# Redesigning a minibinder against a bacterial methylated-DNA–protein-cysteine methyltransferase

Target sequence: MSKHRKTKKDNTKHRVMQAISEIPFGKTISYSQLAKNIGEKGKTRYIASFLKLNAYPIAIPCHRVIKKDGDYGNYALGKELKKYLIEWEKKLIKP

Starting binder: MERVRRAARGMRRALEEEDLAEALRKIFENYQRLLRAAVEDGNEELVELAIRIANRAGPDIAYIEMGTEDEEEAERRIRRIKRYFEELVEAVQ

Modelled complex:
């Protein structure tokens, strides 16, 4: 459990994970929208790099962050699983 | 099927870990293995349960990831997370 003073990078990591946790089931956002949502417009690549630090896939739903052009992008558990998760969630919210 | 059961056994061991932060990390390591195996096996019911369990734990995980100084609340949330994942382990039995 955390018990120490946070650095600037730690604060950014937490803000990224919090923003990701707010993406609704069955929805996706772009990496650039994620950066904008946490006040870091223009730092998309830097913000996206924090997704690799997610130790809790699914629970912190980084699979819901995709490229603006609709390409799913990379995923810690593999692009195949990411595509499966996104499509499975969308299927479940459509009757 | 064997990979799913192996991951569930690893998760059961993680649920018994005394260090709460380490327990959480180990739970998710085994969860990743379990989910991947369930998908490869075509076990849609287990996949759905596994995803539901992790989504259910999401708010507690997010709280912990914010680096709270309230250690008692963090412990309560980790114990709740452990109960969710016990449900997943039992379903593989």
């Amino acid at each position: 459990m955390s018990k120490h003073r946070k650095t600037k990078k730690d604060n950014t990591k937490h803000r990224v994970m919090q923003a990701i946790s707010e993406i609704p089931f069955g929805k996706t956002i772009s990496y650039s929208q994620l950066a904008k949502n946490i006040g870091e417009k223009g730092k998309t690549r830097y913000i996206a790099s924090f997704l690799k630090l997610n130790a809790y896939p699914i629970a912190i739903p980084c699979h819901r962050v995709i490229k603006k052009d609709g390409d799913y992008g990379n995923y810690a558990l593999g692009k195949e699983l990411k595509k499966y998760l996104i499509e499975w969630e969308k299927k479940l919210i459509k009757p | 099927m064997e990979r799913v059961r192996r991951a569930a056994r690893g998760m059961r061991r993680a649920l018994e870990e005394e260090d709460l932060a380490e327990a959480l990390r180990k739970i998710f390591e085994n969860y990743q293995r379990l989910l991947r195996a369930a998908v490869e096996d075509g076990n849609e019911e287990l996949v759905e349960l596994a995803i539901r369990i992790a989504n259910r734990a999401g708010p507690d995980i997010a709280y912990i990831e914010m680096g709270t100084e309230d250690e008692e609340e963090a412990e309560r949330r980790i114990r709740r997370i452990k109960r969710y994942f016990e449900e997943l382990v039992e379903a593989v039995q």

Every structure and binding effect described here is predicted by computation, not measured.

## Mutant 1

The binder takes Glu48→Ile and Glu65→Leu. Glu48 rests against target Trp88, while Glu65 forms a salt bridge with target Lys13, hydrogen-bonds to the His14 backbone and touches Tyr56. The mutant badly underperforms in silico, with no reliable docking. Leucine cannot pair with lysine, a plausible cost, though either change could be responsible.

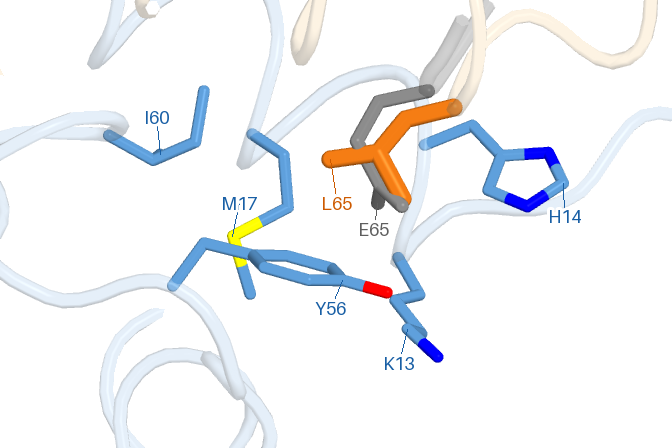
Glu65→Leu near target Lys13, His14 and Tyr56, with the old side chain gray, the new one orange and target residues blue. The close-ups each come from a single predicted structure, whose polar contacts are dashed; the text counts only contacts that most of the models share.

## Mutant 2

Ala21→Ile alters a binder position with no steady target contact, and Glu48→Asp shortens the acid beside target Trp88. The pair is predicted to be harmless, and the incumbent stays. Ile21 remains off the interface and Asp48 only grazes Trp88, suggesting that this contact contributes little here.

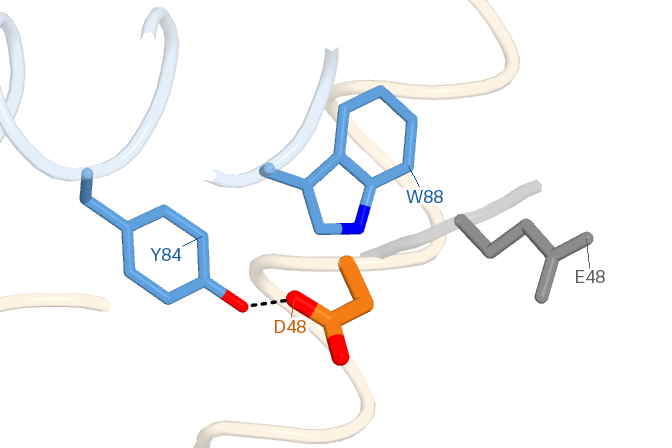
Glu48→Asp beside target Tyr84 and Trp88.

## Mutant 3

The changes are Phe28→Met, Gln32→Ala, Glu48→Ser and Asn55→Glu. In order, the old residues contact target Tyr56 and Ala59; Pro57 and Leu77; Trp88; and, by a hydrogen bond, Arg64. This mutant scores far below the incumbent. Its placement is uncertain, and so much is disturbed that no single change can be blamed.

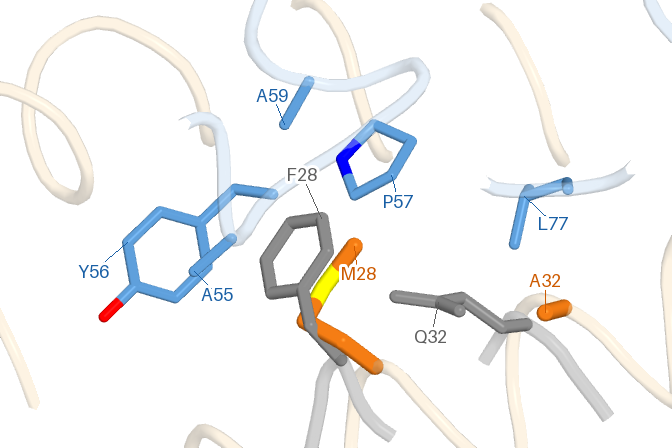
Phe28→Met and Gln32→Ala near target Tyr56, Pro57, Ala59 and Leu77.

## Mutant 4

Phe28→Leu removes the ring lying against target Tyr56 and Ala59, while Gly58→Ile adds bulk where the binder's third helix skims target Ala59 and Ile60. The combination is predicted to be very harmful. No convincing complex emerges, perhaps because the ring matters or because isoleucine cannot fit where glycine does.

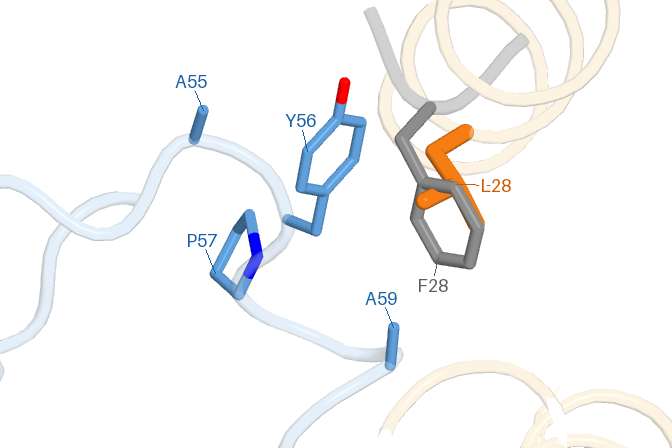
Phe28→Leu near target Tyr56 and Ala59.

## Mutant 5

Val47→Glu and Ile51→Ala both affect the binder's third helix, where Val47 meets target Tyr84 and Ile51 meets Leu85 and Trp88. The mutant falls far below the incumbent, without a dependable binding position. Adding charge and removing nonpolar surface may together weaken the fit to this hydrophobic patch.

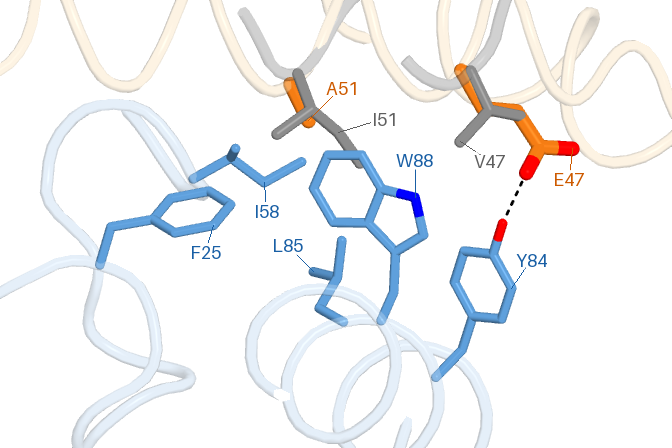
Ile51→Ala and Val47→Glu facing target Tyr84, Leu85 and Trp88.

## Mutant 6

This mutant combines Phe28→His, Val39→Phe, Glu48→Asp and Thr68→Gly. The old residues touch, respectively, target Tyr56 and Ala59, Tyr84, Trp88 and, faintly, Lys6. It outperforms in silico and becomes the incumbent.

His28 keeps a ring against target Tyr56, Phe39 spreads across Glu80, Leu81 and Tyr84, and Asp48 hydrogen-bonds to Tyr84 and Trp88. Gly68 makes no steady contact, while binder Arg36 gains a hydrogen bond to the target's Ala76 backbone. Broader coverage of the helix bearing Tyr84 may explain the gain, though no change is isolated.

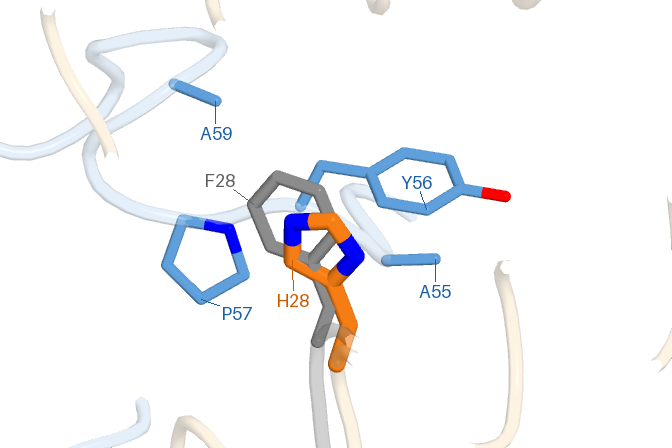
Phe28→His near target Tyr56, Pro57 and Ala59.

## Mutant 7

Next come Leu24→Met, Arg36→Leu, Glu44→Val and Gly58→Asp. Leu24 leans on target Tyr56 and Arg36 bonds to the Ala76 backbone, while Glu44 and Gly58 brush target Tyr84 and Ala59, respectively. The set is predicted to be severely harmful, leaving the docking unresolved. Leucine's side chain cannot make arginine's hydrogen bond, and aspartate may crowd glycine's spot.

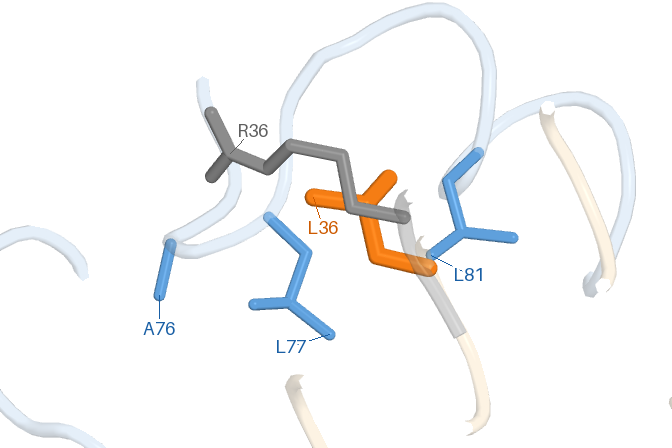
Arg36→Leu near target Ala76, Leu77 and Leu81.

## Mutant 8

The binder receives Ala21→Asp, Tyr31→Trp and Glu65→Ala. Ala21 is off the interface, Tyr31 touches target Ile58, and Glu65 pairs with target Lys13 while contacting Tyr56 and Ile60. The mutant scores far below the incumbent.

Asp21 stays clear of the target and Trp31 adds target Pro57, but Ala65 retains only Tyr56. Binder Arg36 also loses its hydrogen bond. As in mutant 1, the missing salt bridge is a likely contributor.

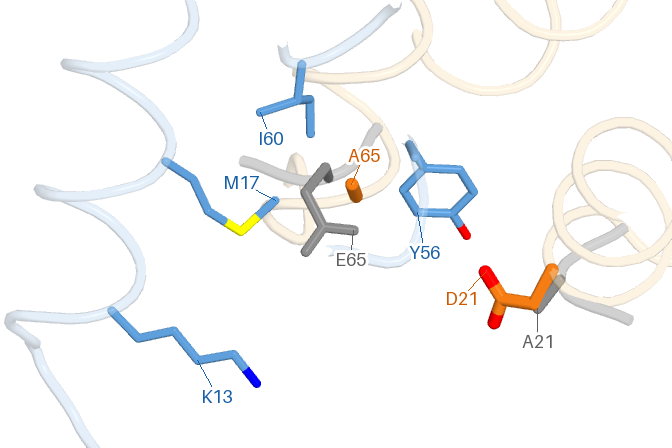
Glu65→Ala and Ala21→Asp, with target Lys13, Met17, Tyr56 and Ile60.

## Mutant 9

Ile51→Ser and Asn55→Thr lie a helical turn apart. Ile51 contacts target Ile58, Tyr84, Leu85 and Trp88, whereas Asn55 by now only skims Phe25, Ile58, Arg64 and Trp88. The pair is predicted to be helpful, giving a new incumbent.

Ser51 keeps just target Trp88, and Thr55 settles against Phe25. Elsewhere, binder Glu44, Ile61 and Met66 gain contacts with target Tyr84, Ile60 and His14, respectively. The helix may seat better overall. Evidently position 51 need not be large, which shifts suspicion in mutant 5 toward Val47→Glu.

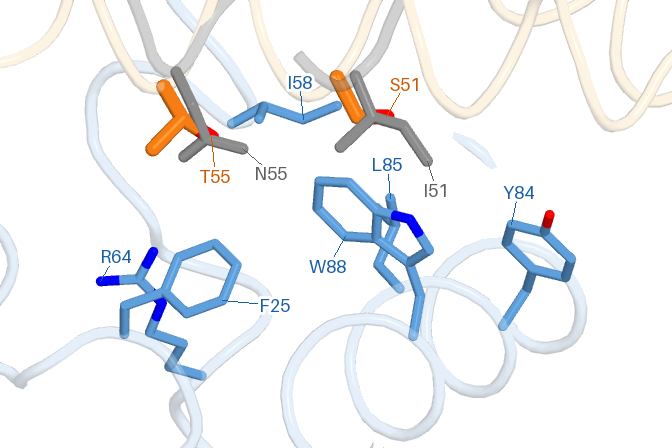
Ile51→Ser and Asn55→Thr near target Phe25, Ile58 and Trp88.

## Mutant 10

Here the changes are Gln32→Asn, Glu65→Ala and Ile78→Met. Gln32 hydrogen-bonds to the target's Ala55 backbone and touches Pro57 and Leu77. Glu65 holds target Lys13, His14, Met17, Tyr56 and Ile60, while Ile78 has no steady partner. In silico, the mutant underperforms heavily and finds no settled position. Losing Glu65 is again a suspect.

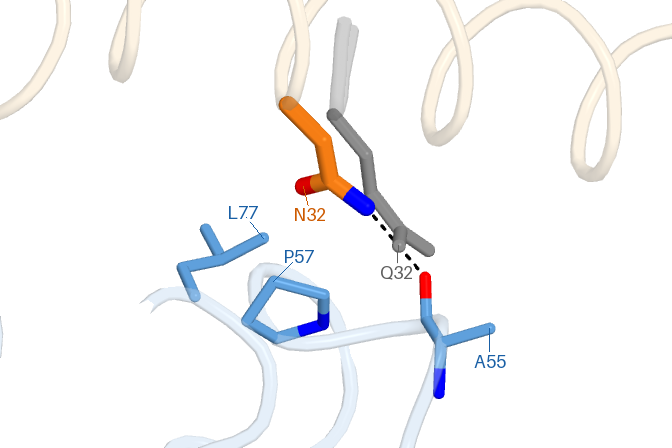
Gln32→Asn beside target Ala55, Pro57 and Leu77.

## Mutant 11

Leu24→Met, Gln32→Leu and Ser51→Tyr replace the binder residues touching, in turn, target Tyr56; Ala55, Pro57 and Leu77; and Trp88. The result lands far below the incumbent, with no trustworthy complex. Tyrosine may be too big beside Trp88, but Gln32's hydrogen bond also goes, and Leu24→Met is shared with mutant 7.

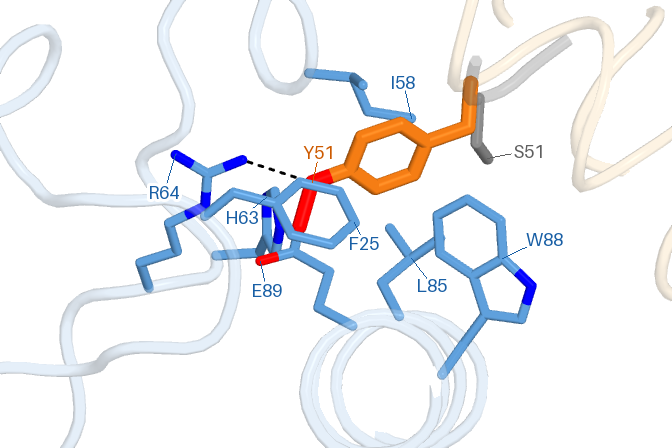
Ser51→Tyr near target Phe25, Leu85 and Trp88.

## Mutant 12

Met66→Leu swaps the flexible side chain lying along target His14, Met17 and Gln18. Phe85→Leu alters a fourth-helix binder residue without steady target contact. Together they are predicted to be very harmful.

Leu66 loses target Gln18, and the new Leu85 grazes Ile58. Binder Leu24 and Ile61 leave target Tyr56, and Ile61 gains Ile58 as Leu35 loses it. Such scattered effects suggest that the binder's helices shift.

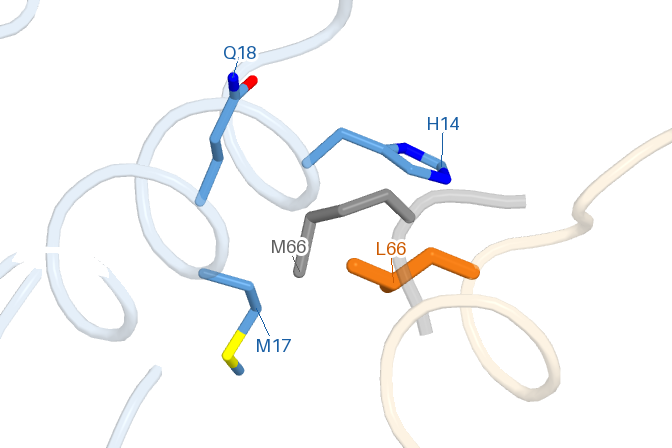
Met66→Leu against target His14, Met17 and Gln18.

## Mutant 13

Ala54→Ile enlarges a residue touching target Ile58, alongside Met66→Leu at target His14, Met17 and Gln18. This mutant scores below the incumbent.

Leu66 keeps those partners, Ile54 adds target Ala59, and His28 gains a hydrogen bond to the Pro57 backbone. However, binder Tyr31 and Leu35 lose target Ile58, and Gln32 loses its hydrogen bond. The larger Ile54 may push the second helix away.

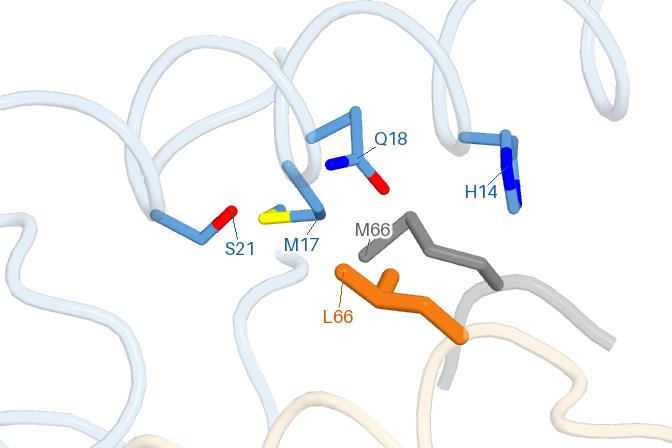
Met66→Leu near target His14, Met17, Gln18 and Ser21.

## Mutant 14

The changes are Ile27→Ala, Gln32→Asn and Asp48→Glu. Ile27 has no steady target contact, Gln32 bonds to the target's Ala55 backbone and touches Pro57 and Leu77, and Asp48 bonds to Tyr84 and Trp88. The mutant outperforms in silico and takes over as incumbent.

Ala27 stays off the interface. Asn32 keeps target Pro57 and Leu77 but drops the hydrogen bond, while His28 gains one to the Pro57 backbone. Glu48 bonds to Tyr84 and still rests on Trp88. These contacts do not clearly explain the gain, but tolerating Asn32 points further toward Glu65→Ala in mutant 10.

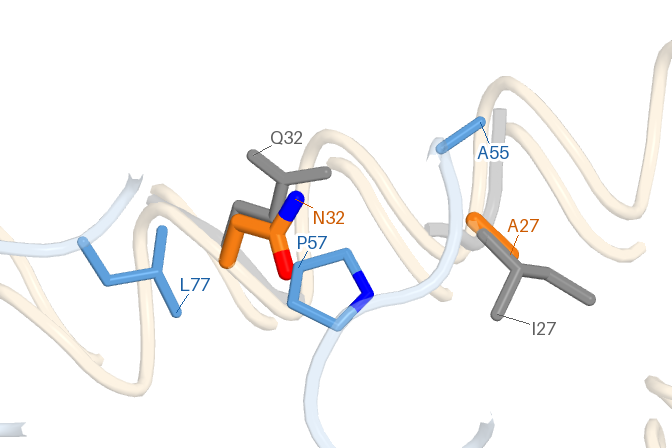
Gln32→Asn and Ile27→Ala, with target Ala55, Pro57 and Leu77.

## Mutant 15

Glu48→Asp joins Ala54→Ile and Met66→Leu. The old residues contact target Tyr84 and Trp88; Ile58; and His14, Met17 and Gln18. The trio is predicted to be harmful.

Asp48 hydrogen-bonds to target Trp88 instead of Tyr84, which binder Glu44 also leaves. Ile54 and Leu66 keep their partners, yet Tyr31 and Leu35 again lose target Ile58, consistent with the crowding suspected in mutant 13.

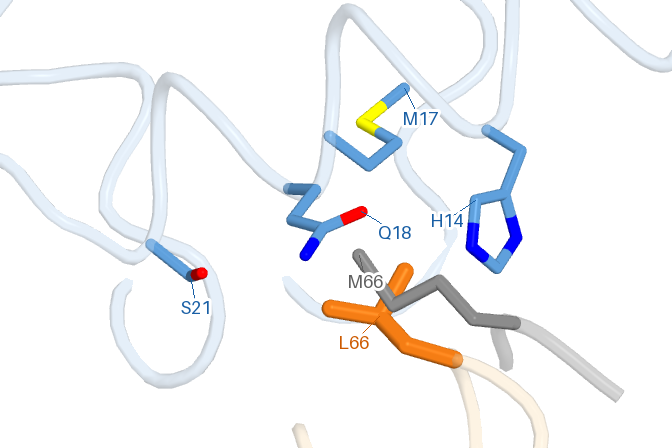
Met66→Leu alongside target His14, Met17, Gln18 and Ser21.

## Mutant 16

Ala54→Ser makes a contact with target Ile58 more polar, and Gly58→Met adds a long side chain near target Ala59. The mutant underperforms by a wide margin in silico.

Ser54 scarcely reaches target Ile58. Met58 meets Ala59 and Pro61, but binder Leu24 and Ile61 lose target Tyr56, and Ile61 also loses Ile60. Methionine may prop the interface open.

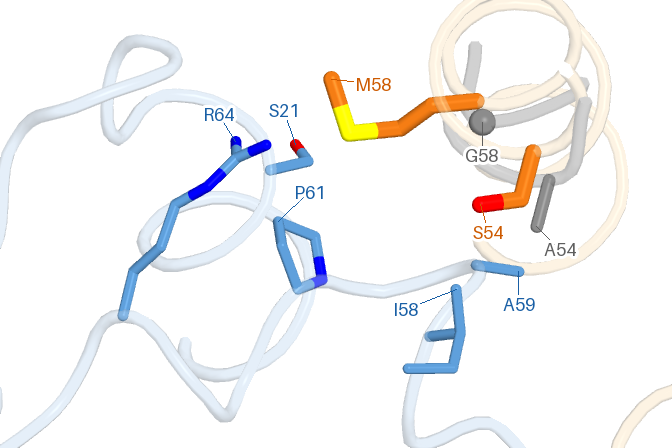
Gly58→Met and Ala54→Ser near target Ile58, Ala59 and Pro61.

## What the target wants

Mutant 14 is the best design, scoring far above the start with a confidently predicted interface. It carries Ile27→Ala, Phe28→His, Gln32→Asn, Val39→Phe, Ile51→Ser, Asn55→Thr and Thr68→Gly, with position 48 back to glutamate.

Final binder: MERVRRAARGMRRALEEEDLAEALRKAHENYNRLLRAAFEDGNEELVELASRIATRAGPDIAYIEMGGEDEEEAERRIRRIKRYFEELVEAVQ

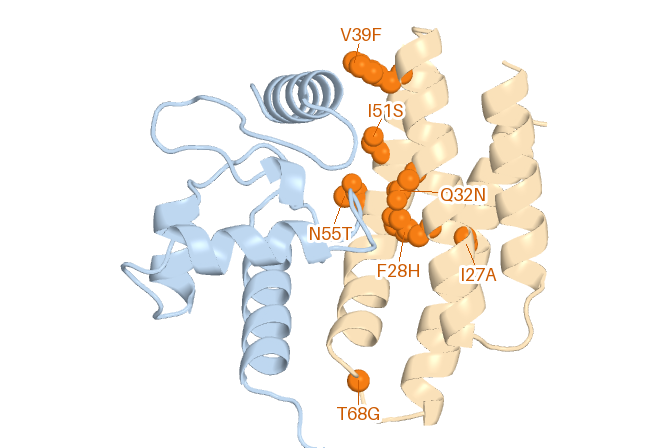
The final complex, with the target pale blue, the binder pale orange and side chains that differ from the start as orange spheres.

The predictions favor covering three regions, though every inference rests on combined changes. The target loop from Tyr56 to Ile60 suits close, largely nonpolar contact from binder Leu24, Tyr31, Leu35, Ala54 and Ile61, plus a ring at position 28, where histidine also bonds to the backbone. Binder Asn32 touches target Pro57 and Leu77.

Along the target helix bearing Tyr84 and Trp88, the predictions favor aromatic Phe39, nonpolar Val47, a hydrogen-bonding acid at position 48 and small Ser51. Near target Lys13 to Gln18, they favor Glu65 for its salt bridge and flexible Met66.

Avoid neutralizing binder Glu65, adding a side chain at Gly58, or replacing Leu24, Ala54 or Met66: every mutant that does so scores below its incumbent. Extra bulk that gains a local contact can come with lost contacts on the target's central loop.